# Fitting a nanobody to a bacterial acetyltransferase

How does a binder grip a surface where oily side chains, exposed backbone and charged groups lie side by side? Covering the nonpolar parts can pay well, but any polar group buried along the way gives up water and needs a new partner. That is the problem at this site on the [ribosomal protein bS18]-alanine N-acetyltransferase from Pseudomonadota.

Target sequence: MSAVFEVRHSLRPMLETDLPRIHRIEQASYDYPWSLGNFTDSLRTGYCMWVREAEGEVVGYYAMAAAAGEAHLLNLTIAPLWRRHGLGRDLLRHCLERACDHRAENLFLEVRTSNTAAIELYRSSGFVDLAVRRAYYPSRVGREDALVMKKDLMC

The binder is a nanobody of 123 residues.

Starting sequence: QVQLVETGGGLVQAGGSLRLSCVASGGTFNGFYMGWFRQAPGKERDFVAGINLLTDRTYYQDSVKGRFTISRDNAKNTVYLQMNSLKPEDTAVYYCKAGNIFLLLPGGRGDVWGRGTLVTVSS

Folding the sequences together gives this model.
């Protein structure tokens, strides 16, 4: 009987009813958050959208687009009070598995060059640096570069 | 900010060839997918060909495989569509698209479209 691990693995597809809570986490997490419309559009487009629950609350989420043998991780977020518990790595692992379900050969992402915690997570998860996009992100004093990273998937 | 301008459209007889160009200008070019879509009168805009600018992987709608070739010139921020063995059903306005999300999926942030160039293939 392994029901305890399956019950504690509280990952499920995102619903439109999750979006108010997700949007609050997003606004608390970033200086330039996704809008509620960005999340709504992503769901209705049919992107791969998942939430992590803990104690009856959404505590993390991701959005991934996949087609034609390629995937793109668009957003991966853990609520601030739930960080440093390994949830980001677990959520990323789940995303990689879903990318394989979609037959993706590669997973791409962009990340702010200043986001050293996220870059470390991605590097330790087998992502490699692919390119830098100059002045990609807005910032308080102009624009910030993005690091483009790629992981080849062995599905 | 970034603008896409298509050129190279025109009138050509069936069996002929055209080469379309799409030039990205007007700022820092941030797309890593570029491609071509087309829209015939009364139809939806359909995917034609695309290229991942980071890996050079190319993609083609089945109806154009073997006849059309997408390529790029990074020094000029330009993507080309070489169209050979043209047929009357290839008649459409051809649009260039650039973005960060794979070209077949709608709705990517930062997607940019050109204003289009008309290709007419006569019998």
């Amino acid at each position: 009987m392994s029901a305890v691990f399956e019950v504690r693995h509280s990952l499920r597809p995102m619903l439109e009813t999750d979006l108010p809570r997700i949007h609050r986490i997003e606004q608390a997490s970033y200086d330039y958050p996704w809008s509620l419309g960005n999340f709504t559009d992503s769901l209705r487009t049919g992107y791969c959208m998942w939430v992590r629950e803990a104690e009856g609350e959404v505590v993390g989420y991701y959005a991934m687009a996949a087609a034609a043998g390629e995937a793109h991780l668009l957003n991966l977020t853990i609520a601030p009070l739930w960080r440093r518990h390994g949830l980001g790595r677990d959520l990323l692992r789940h995303c990689l598995e879903r990318a394989c379900d979609h037959r993706a050969e590669n997973l791409f992402l962009e990340v702010r060059t200043s986001n050293t915690a996220a870059i470390e997570l991605y590097r330790s998860s087998g992502f490699v640096d692919l390119a830098v996009r100059r002045a990609y992100y807005p910032s308080r004093v102009g624009r910030e570069d993005a690091l483009v990273m790629k992981k080849d998937l062995m599905c | 900010q970034v603008q896409l301008v298509e050129t190279g459209g025109g009138l050509v007889q069936a069996g002929g060839s055209l080469r379309l160009s799409c030039v990205a200008s007007g700022g820092t070019f941030n797309g890593f997918y570029m491609g071509w879509f087309r829209q015939a009168p009364g139809k939806e805009r359909d995917f034609v060909a695309g290229i991942n600018l980071l890996t050079d992987r190319t993609y083609y709608q089945d109806s154009v495989k073997g006849r059309f070739t997408i390529s790029r010139d990074n020094a000029k921020n330009t993507v080309y569509l070489q169209m050979n063995s043209l047929k009357p059903e290839d008649t459409a306005v051809y649009y260039c698209k650039a973005g960060n999300i794979f070209l077949l999926l709608p709705g990517g942030r930062g997607d940019v479209w050109g204003r289009g160039t008309l290709v007419t293939v006569s019998s």

The structures and binding effects here come from computation, so they are plausible guesses rather than measurements. Numbering runs sequentially along each chain, without an antibody numbering scheme. Each candidate makes one substitution in the best design so far, the incumbent, and is compared with it.

## L54F

Does L54F hurt or help binding to the target?

Prediction: It helps, by a wide margin.

In the binder's CDR2 loop, Leu54 rests against target Leu130. Phenylalanine keeps that contact and extends to Ala131, Arg133 and Val148, all on target strands. The broad ring probably covers nonpolar surface that leucine leaves open, outweighing small losses elsewhere. This candidate becomes the incumbent.

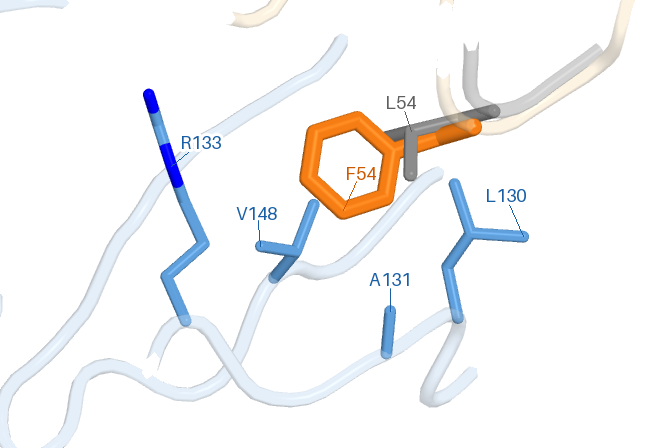
L54F beside target Leu130, Ala131, Arg133 and Val148, with the old side chain gray, the new one orange and the target blue. Here and below, any dashes link polar atoms that lie close in one sampled model; the discussion ignores those that don't recur across predictions.

## N100R

In which direction does N100R push binding?

Prediction: Downward.

Asn100, in the binder's CDR3, hydrogen-bonds to target Arg133. Arginine trades that bond for a salt bridge with target Glu110 and a hydrogen bond to Tyr136, while binder Tyr59 and Leu105 lose some packing. Placing a long, positive side chain near the target's own arginine may cost more than the new bonds return. Asn100 stays.

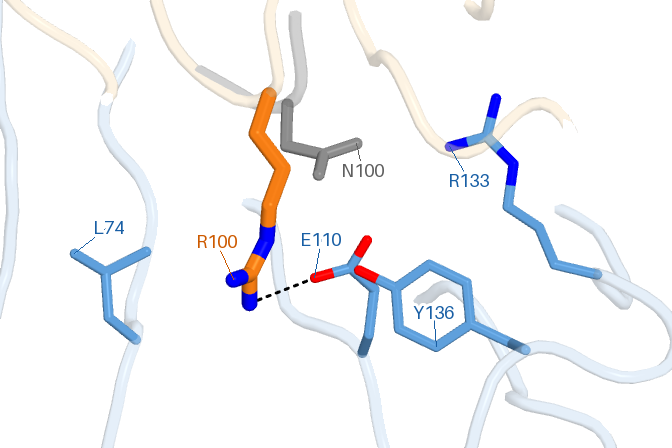
N100R with target Leu74, Glu110, Arg133 and Tyr136.

## Y59Q

Would you expect Y59Q to help this binder engage the target?

Prediction: No, it should hinder engagement severely.

The binder's Tyr59, in CDR2, lies against target Ala68 and Glu70 and hydrogen-bonds to the glutamate. Glutamine retains only the Ala68 contact, and binder Tyr33 loses its hold on target His72, despite some gains elsewhere. The rigid ring may help organize this polar region in a way a flexible amide cannot. Tyr59 is kept.

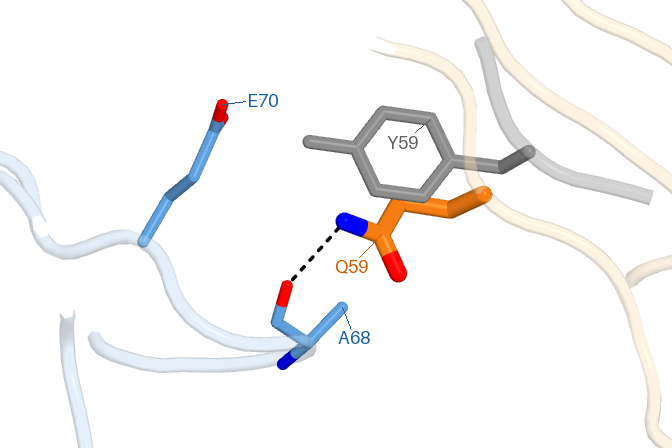
Y59Q beside target Ala68 and Glu70.

## F102N

Can you tell whether F102N improves or worsens binding?

Prediction: It improves it.

Phe102 in the binder's CDR3 leans on target Ala67 and Ala68. Asparagine still touches Ala67 and adds hydrogen bonds to its backbone and to target Glu70. Binder Arg57 and Tyr59 give up bonds to that glutamate, while Asn30 gains one to the backbone of target Arg134. A small amide seems to satisfy polar groups that a phenyl ring cannot. The incumbent now carries L54F+F102N.

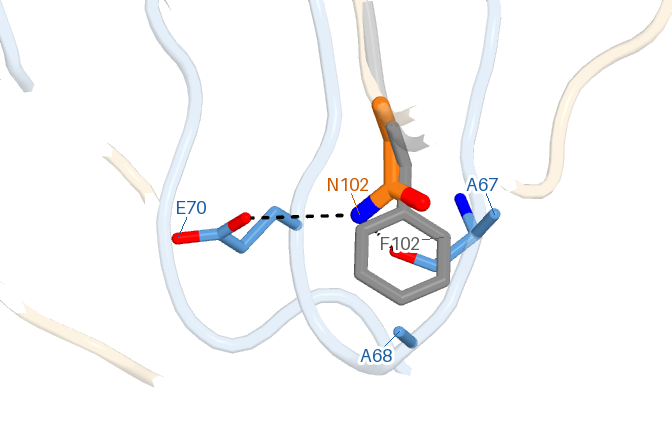
F102N with target Ala67, Ala68 and Glu70.

## Y33H

With Y33H, is binding tightened or loosened?

Prediction: Loosened considerably, by the look of it.

Tyr33, in the binder's CDR1, packs against and hydrogen-bonds to both Glu70 and His72 of the target. Histidine keeps only a bond to Glu70. Binder Tyr59 reconnects with that glutamate, but other contacts fall away. The shorter side chain apparently cannot span both target residues, and the incumbent stands.

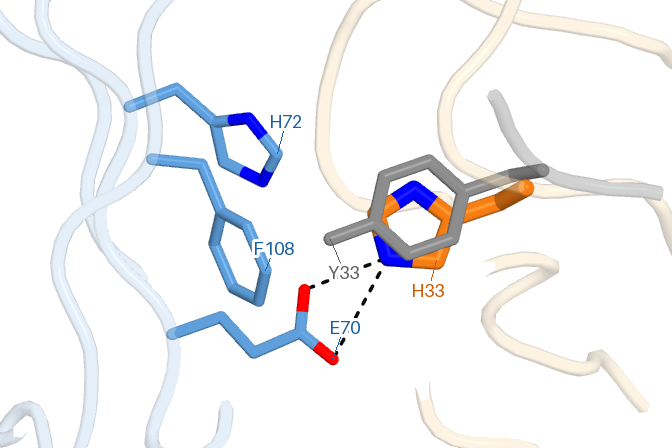
Y33H near target Glu70, His72 and Phe108.

## F32Y

Would F32Y disrupt binding?

Prediction: Yes, badly.

The binder's Phe32, in CDR1, nestles among target His72, Phe108, Glu110, Arg133 and Val148. Tyrosine keeps these neighbors and adds a hydrogen bond to Glu110, yet binder Asn30, Asn100 and Arg109 all lose hydrogen bonds. Making room for the hydroxyl may shift the binder enough to strain those other attachments. Phe32 remains.

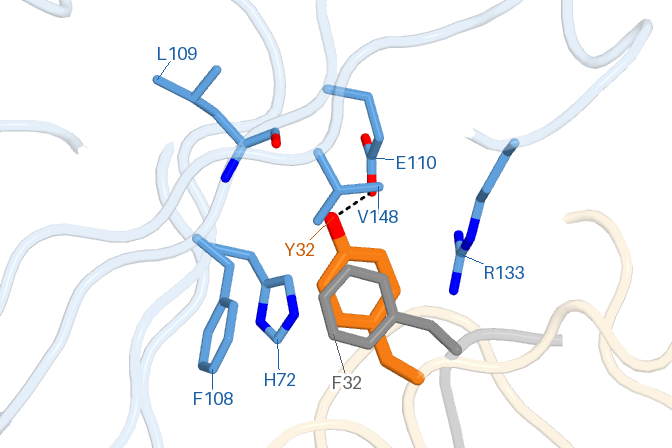
F32Y among target His72, Phe108, Glu110, Arg133 and Val148.

## Y33F

Is Y33F a help or a hindrance to binding?

Prediction: A major hindrance.

Removing the hydroxyl from binder Tyr33 preserves the ring's packing on target Glu70 and His72 but erases the hydrogen bonds to both. Tyr59 of the binder again picks up Glu70, without rescuing the candidate. Taken with Y33H, this suggests the position needs both the ring's reach and the polar tip. Tyrosine stays.

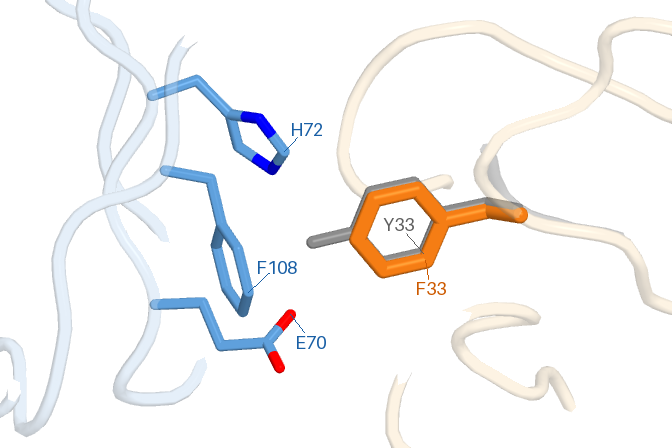
Y33F beside target Glu70, His72 and Phe108.

## R109F

Which way does R109F move binding?

Prediction: Nowhere much; it stays about level.

Arg109, in the binder's CDR3, lies against target Trp34 and Asn38, hydrogen-bonding to the Asn38 backbone and to Ser42. Phenylalanine preserves the packing without either bond. Those bonds may add little over what water offers, or the ring may compensate for them. With no clear gain, the incumbent keeps arginine.

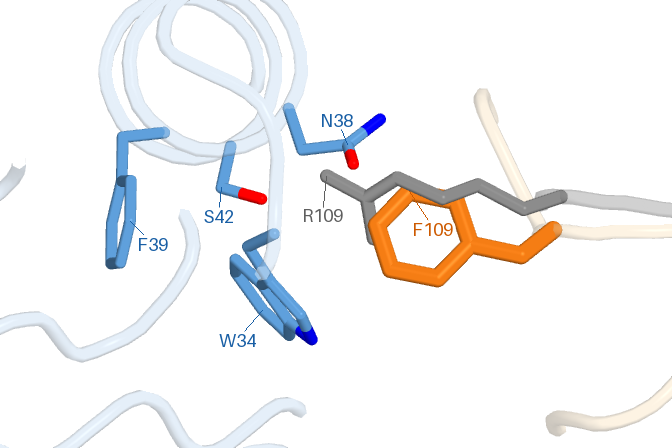
R109F with target Trp34, Asn38, Phe39 and Ser42.

## L105Y

Should L105Y help the binder engage its target?

Prediction: No, it should be a serious setback.

Leu105, in the binder's CDR3, sits on the target strand formed by Ala65, Ala66 and Ala67. Tyrosine also reaches Thr45 and Tyr47 and hydrogen-bonds to the Ala66 backbone. However, binder Pro106 loses its backbone bond to target Tyr47, and Arg109 its bond to target Asn38. The bulky ring probably displaces the loop, and the substitution is dropped.

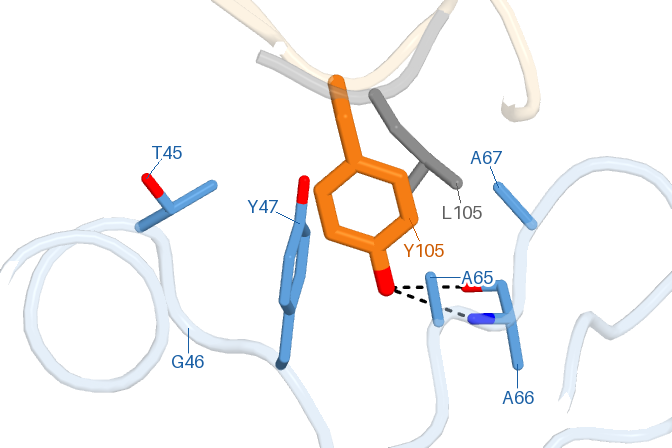
L105Y near target Thr45, Tyr47, Ala65, Ala66 and Ala67.

## F32R

Does F32R improve or worsen the binder's hold on the target?

Prediction: It worsens it substantially.

Arginine at binder position 32 forms a salt bridge with target Glu110 and still touches His72, but gives up phenylalanine's packing on Phe108, Arg133 and Val148. As with tyrosine, a polar bond to Glu110 seems poor compensation for disturbing a well-fitted ring. The incumbent is unchanged.

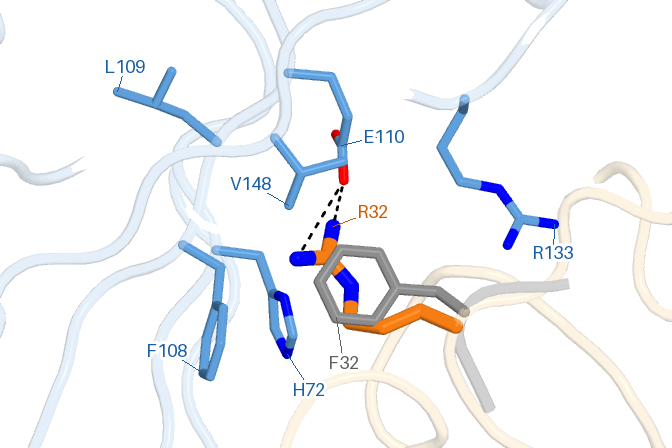
F32R among target His72, Phe108, Glu110, Arg133 and Val148.

## N102M

Does N102M tighten or loosen the binder's grip?

Prediction: It appears to loosen it sharply.

Methionine only grazes target Ala67, losing the hydrogen bonds that binder Asn102 makes to that residue's backbone and to Glu70. Nearby, binder Leu105 slips off target Ala65 and Ala66. Like the original phenylalanine, methionine has no good hydrogen-bond donor in its side chain, which may explain the loss. Asparagine is retained.

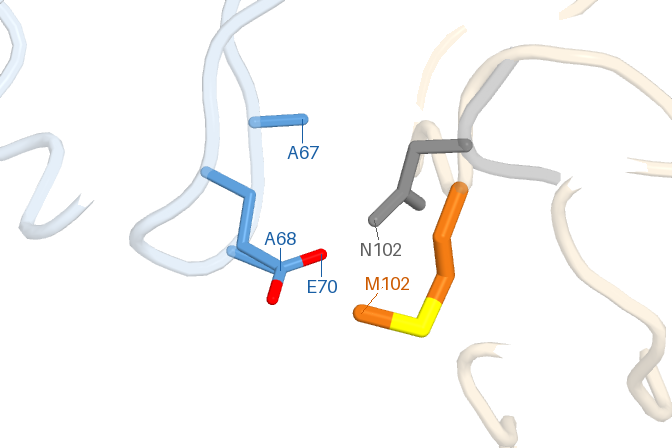
N102M beside target Ala67, Ala68 and Glu70.

## G107W

Would G107W upset binding?

Prediction: Yes, binding suffers.

Gly107, in the binder's CDR3, just brushes target Tyr47, and tryptophan does no more than brush Thr45. Binder Leu104 picks up target Ala68, but binder Asn30, Phe32 and Leu105 all lose ground. The local contacts explain little, though glycine may permit a loop shape that a large residue resists. Gly107 stays.

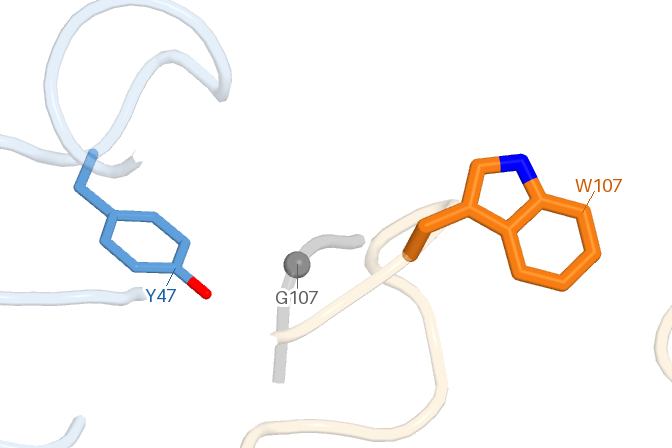
G107W near target Tyr47.

## R57Y

Does R57Y work for or against binding?

Prediction: Strongly against.

The binder's Arg57, in CDR2, hydrogen-bonds to the target backbone at Ala68 and Gly69, packs on Gly69 and Glu70, and forms a salt bridge with Glu105. Tyrosine holds the Ala68 bond and Glu70 packing but loses the rest. A positive group with several donors presumably suits this acidic, carbonyl-lined spot better than a lone hydroxyl. Arg57 remains.

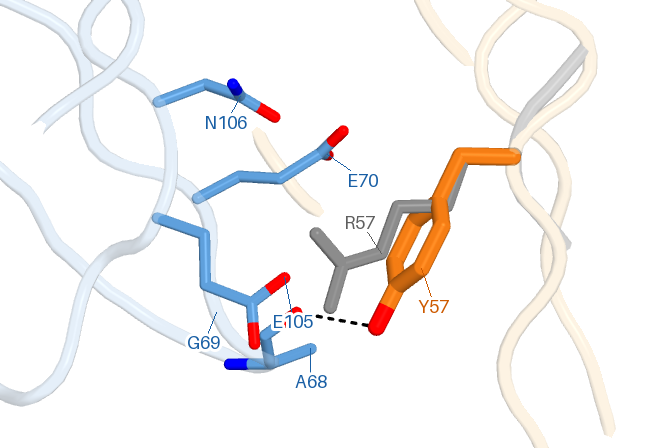
R57Y with target Ala68, Gly69, Glu70 and Glu105.

## F32W

Does F32W send binding up or down?

Prediction: Down.

Tryptophan at binder position 32 keeps most of phenylalanine's packing and hydrogen-bonds to target Glu110, but no longer rests on Arg133. Binder Asn30, Asn100 and Arg109 lose the same bonds as with F32Y. The penalty is milder than for tyrosine or arginine, yet phenylalanine still seems the best fit and is kept.

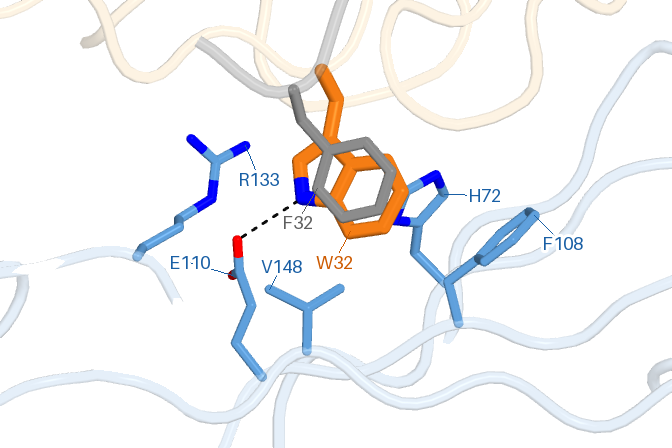
F32W among target His72, Phe108, Glu110, Arg133 and Val148.

## N52H

Would you expect N52H to aid engagement?

Prediction: No, it should hinder it greatly.

Asn52, in the binder's CDR2, hydrogen-bonds to target Glu70. With histidine there, the complex has no reliably predicted arrangement, so new contacts cannot be assigned. The ring might be too bulky to reproduce the amide's geometry, but that is conjecture. The incumbent holds.

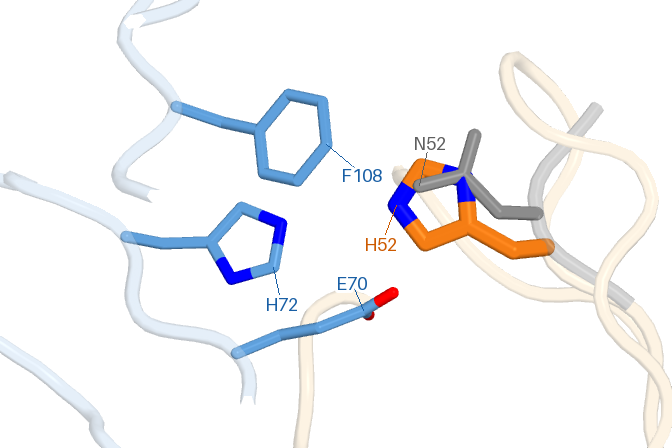
N52H near target Glu70, His72 and Phe108.

## N102D

Will N102D improve or worsen binding?

Prediction: Worsen it.

Aspartate is nearly the shape of binder Asn102, but swaps the amide donor for a negative charge. The bonds to target Ala67 and Glu70 disappear, leaving only a glancing contact with Tyr47. Repulsion from Glu70 is a likely contributor, and size or polarity alone seems insufficient here. Asn102 stays.

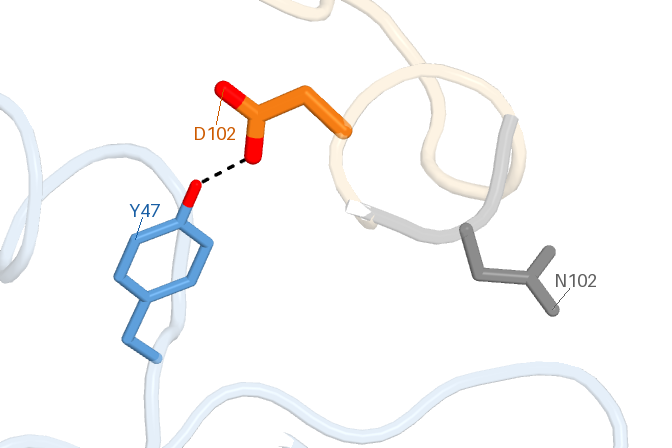
N102D near target Tyr47, with the old binder laid onto the new pose.

## N52S

Is binding tighter or looser with N52S?

Prediction: Far looser, it seems.

Serine is smaller than binder Asn52 and might fall short of target Glu70, though the modelled complex is again too uncertain to show this. Since larger and smaller polar replacements both fare poorly, asparagine's particular reach and geometry probably matter. It is retained.

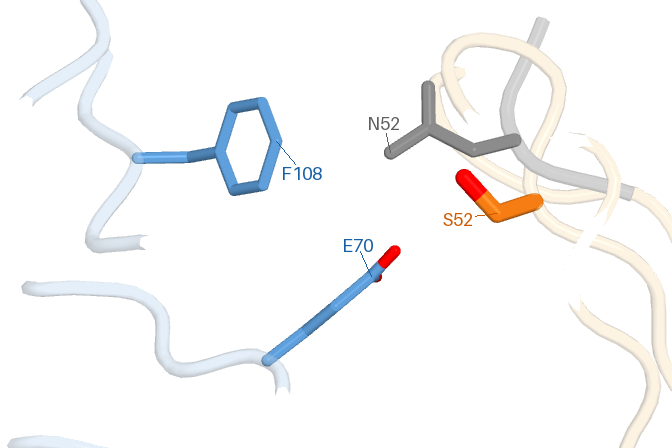
N52S near target Glu70 and Phe108.

## L105I

Would L105I disrupt binding?

Prediction: No, it enhances binding.

Isoleucine at binder position 105 keeps leucine's contacts with target Ala65, Ala66 and Ala67 and adds Tyr47. Elsewhere in the binder, Thr55 gains packing on target Leu130, the Asn102 backbone bonds to target His72, and Arg57 forms a salt bridge with target Glu70 while losing its bond to Gly69. Unlike tyrosine, isoleucine seems to reach Tyr47 without crowding the loop. This candidate becomes the incumbent.

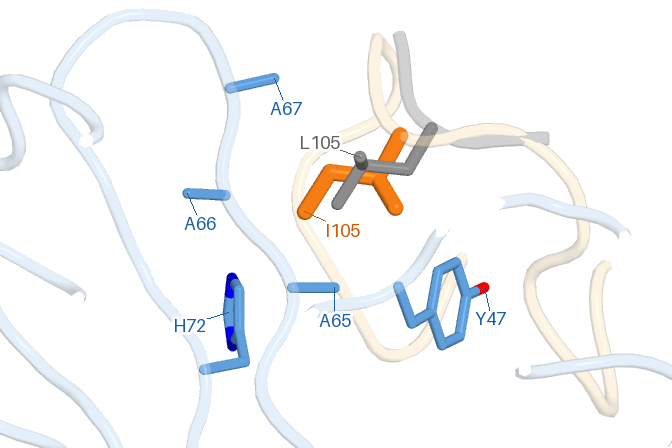
L105I with target Tyr47, Ala65, Ala66, Ala67 and His72.

## The resulting design

The best design overall is L54F+F102N+L105I. It is predicted to bind far better than the starting nanobody, and its interface is modelled with confidence.

Final sequence: QVQLVETGGGLVQAGGSLRLSCVASGGTFNGFYMGWFRQAPGKERDFVAGINLFTDRTYYQDSVKGRFTISRDNAKNTVYLQMNSLKPEDTAVYYCKAGNINLLIPGGRGDVWGRGTLVTVSS

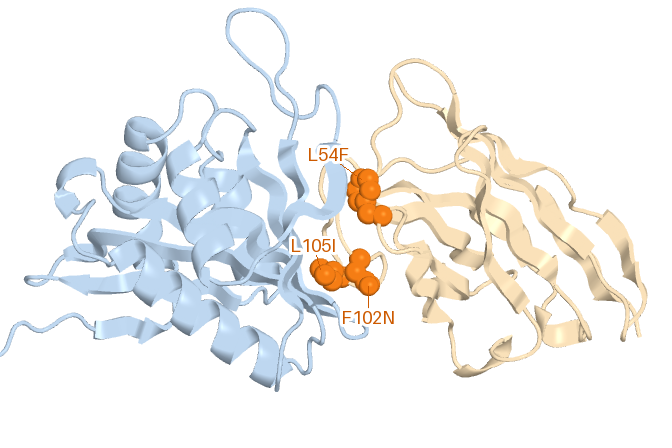
The whole final complex, with the target pale blue, the binder pale orange and the side chains changed by L54F+F102N+L105I as orange spheres.

## What this target wants

The predictions favor a polar center built around target Glu70 and His72. The binder serves it with tyrosine at 33, asparagine at 52 and 102, and arginine at 57, with a ring at 59 as likely support. Position 102 does best with a small, neutral donor that also reaches the Ala67 backbone, rather than a nonpolar or acidic residue.

Around that center, they favor closely fitted nonpolar side chains: phenylalanine at binder position 54 on target Leu130 and Val148, phenylalanine at 32 by target His72 and Phe108, and isoleucine at 105 on the target's alanine strand and Tyr47. Binder position 109 tolerates either arginine or phenylalanine.

They argue against extra bulk at binder positions 105 and 107, and against reaching for target Glu110 from 32 or 100. In these models, a new hydrogen bond or salt bridge is worth having only if the rest of the interface stays well seated.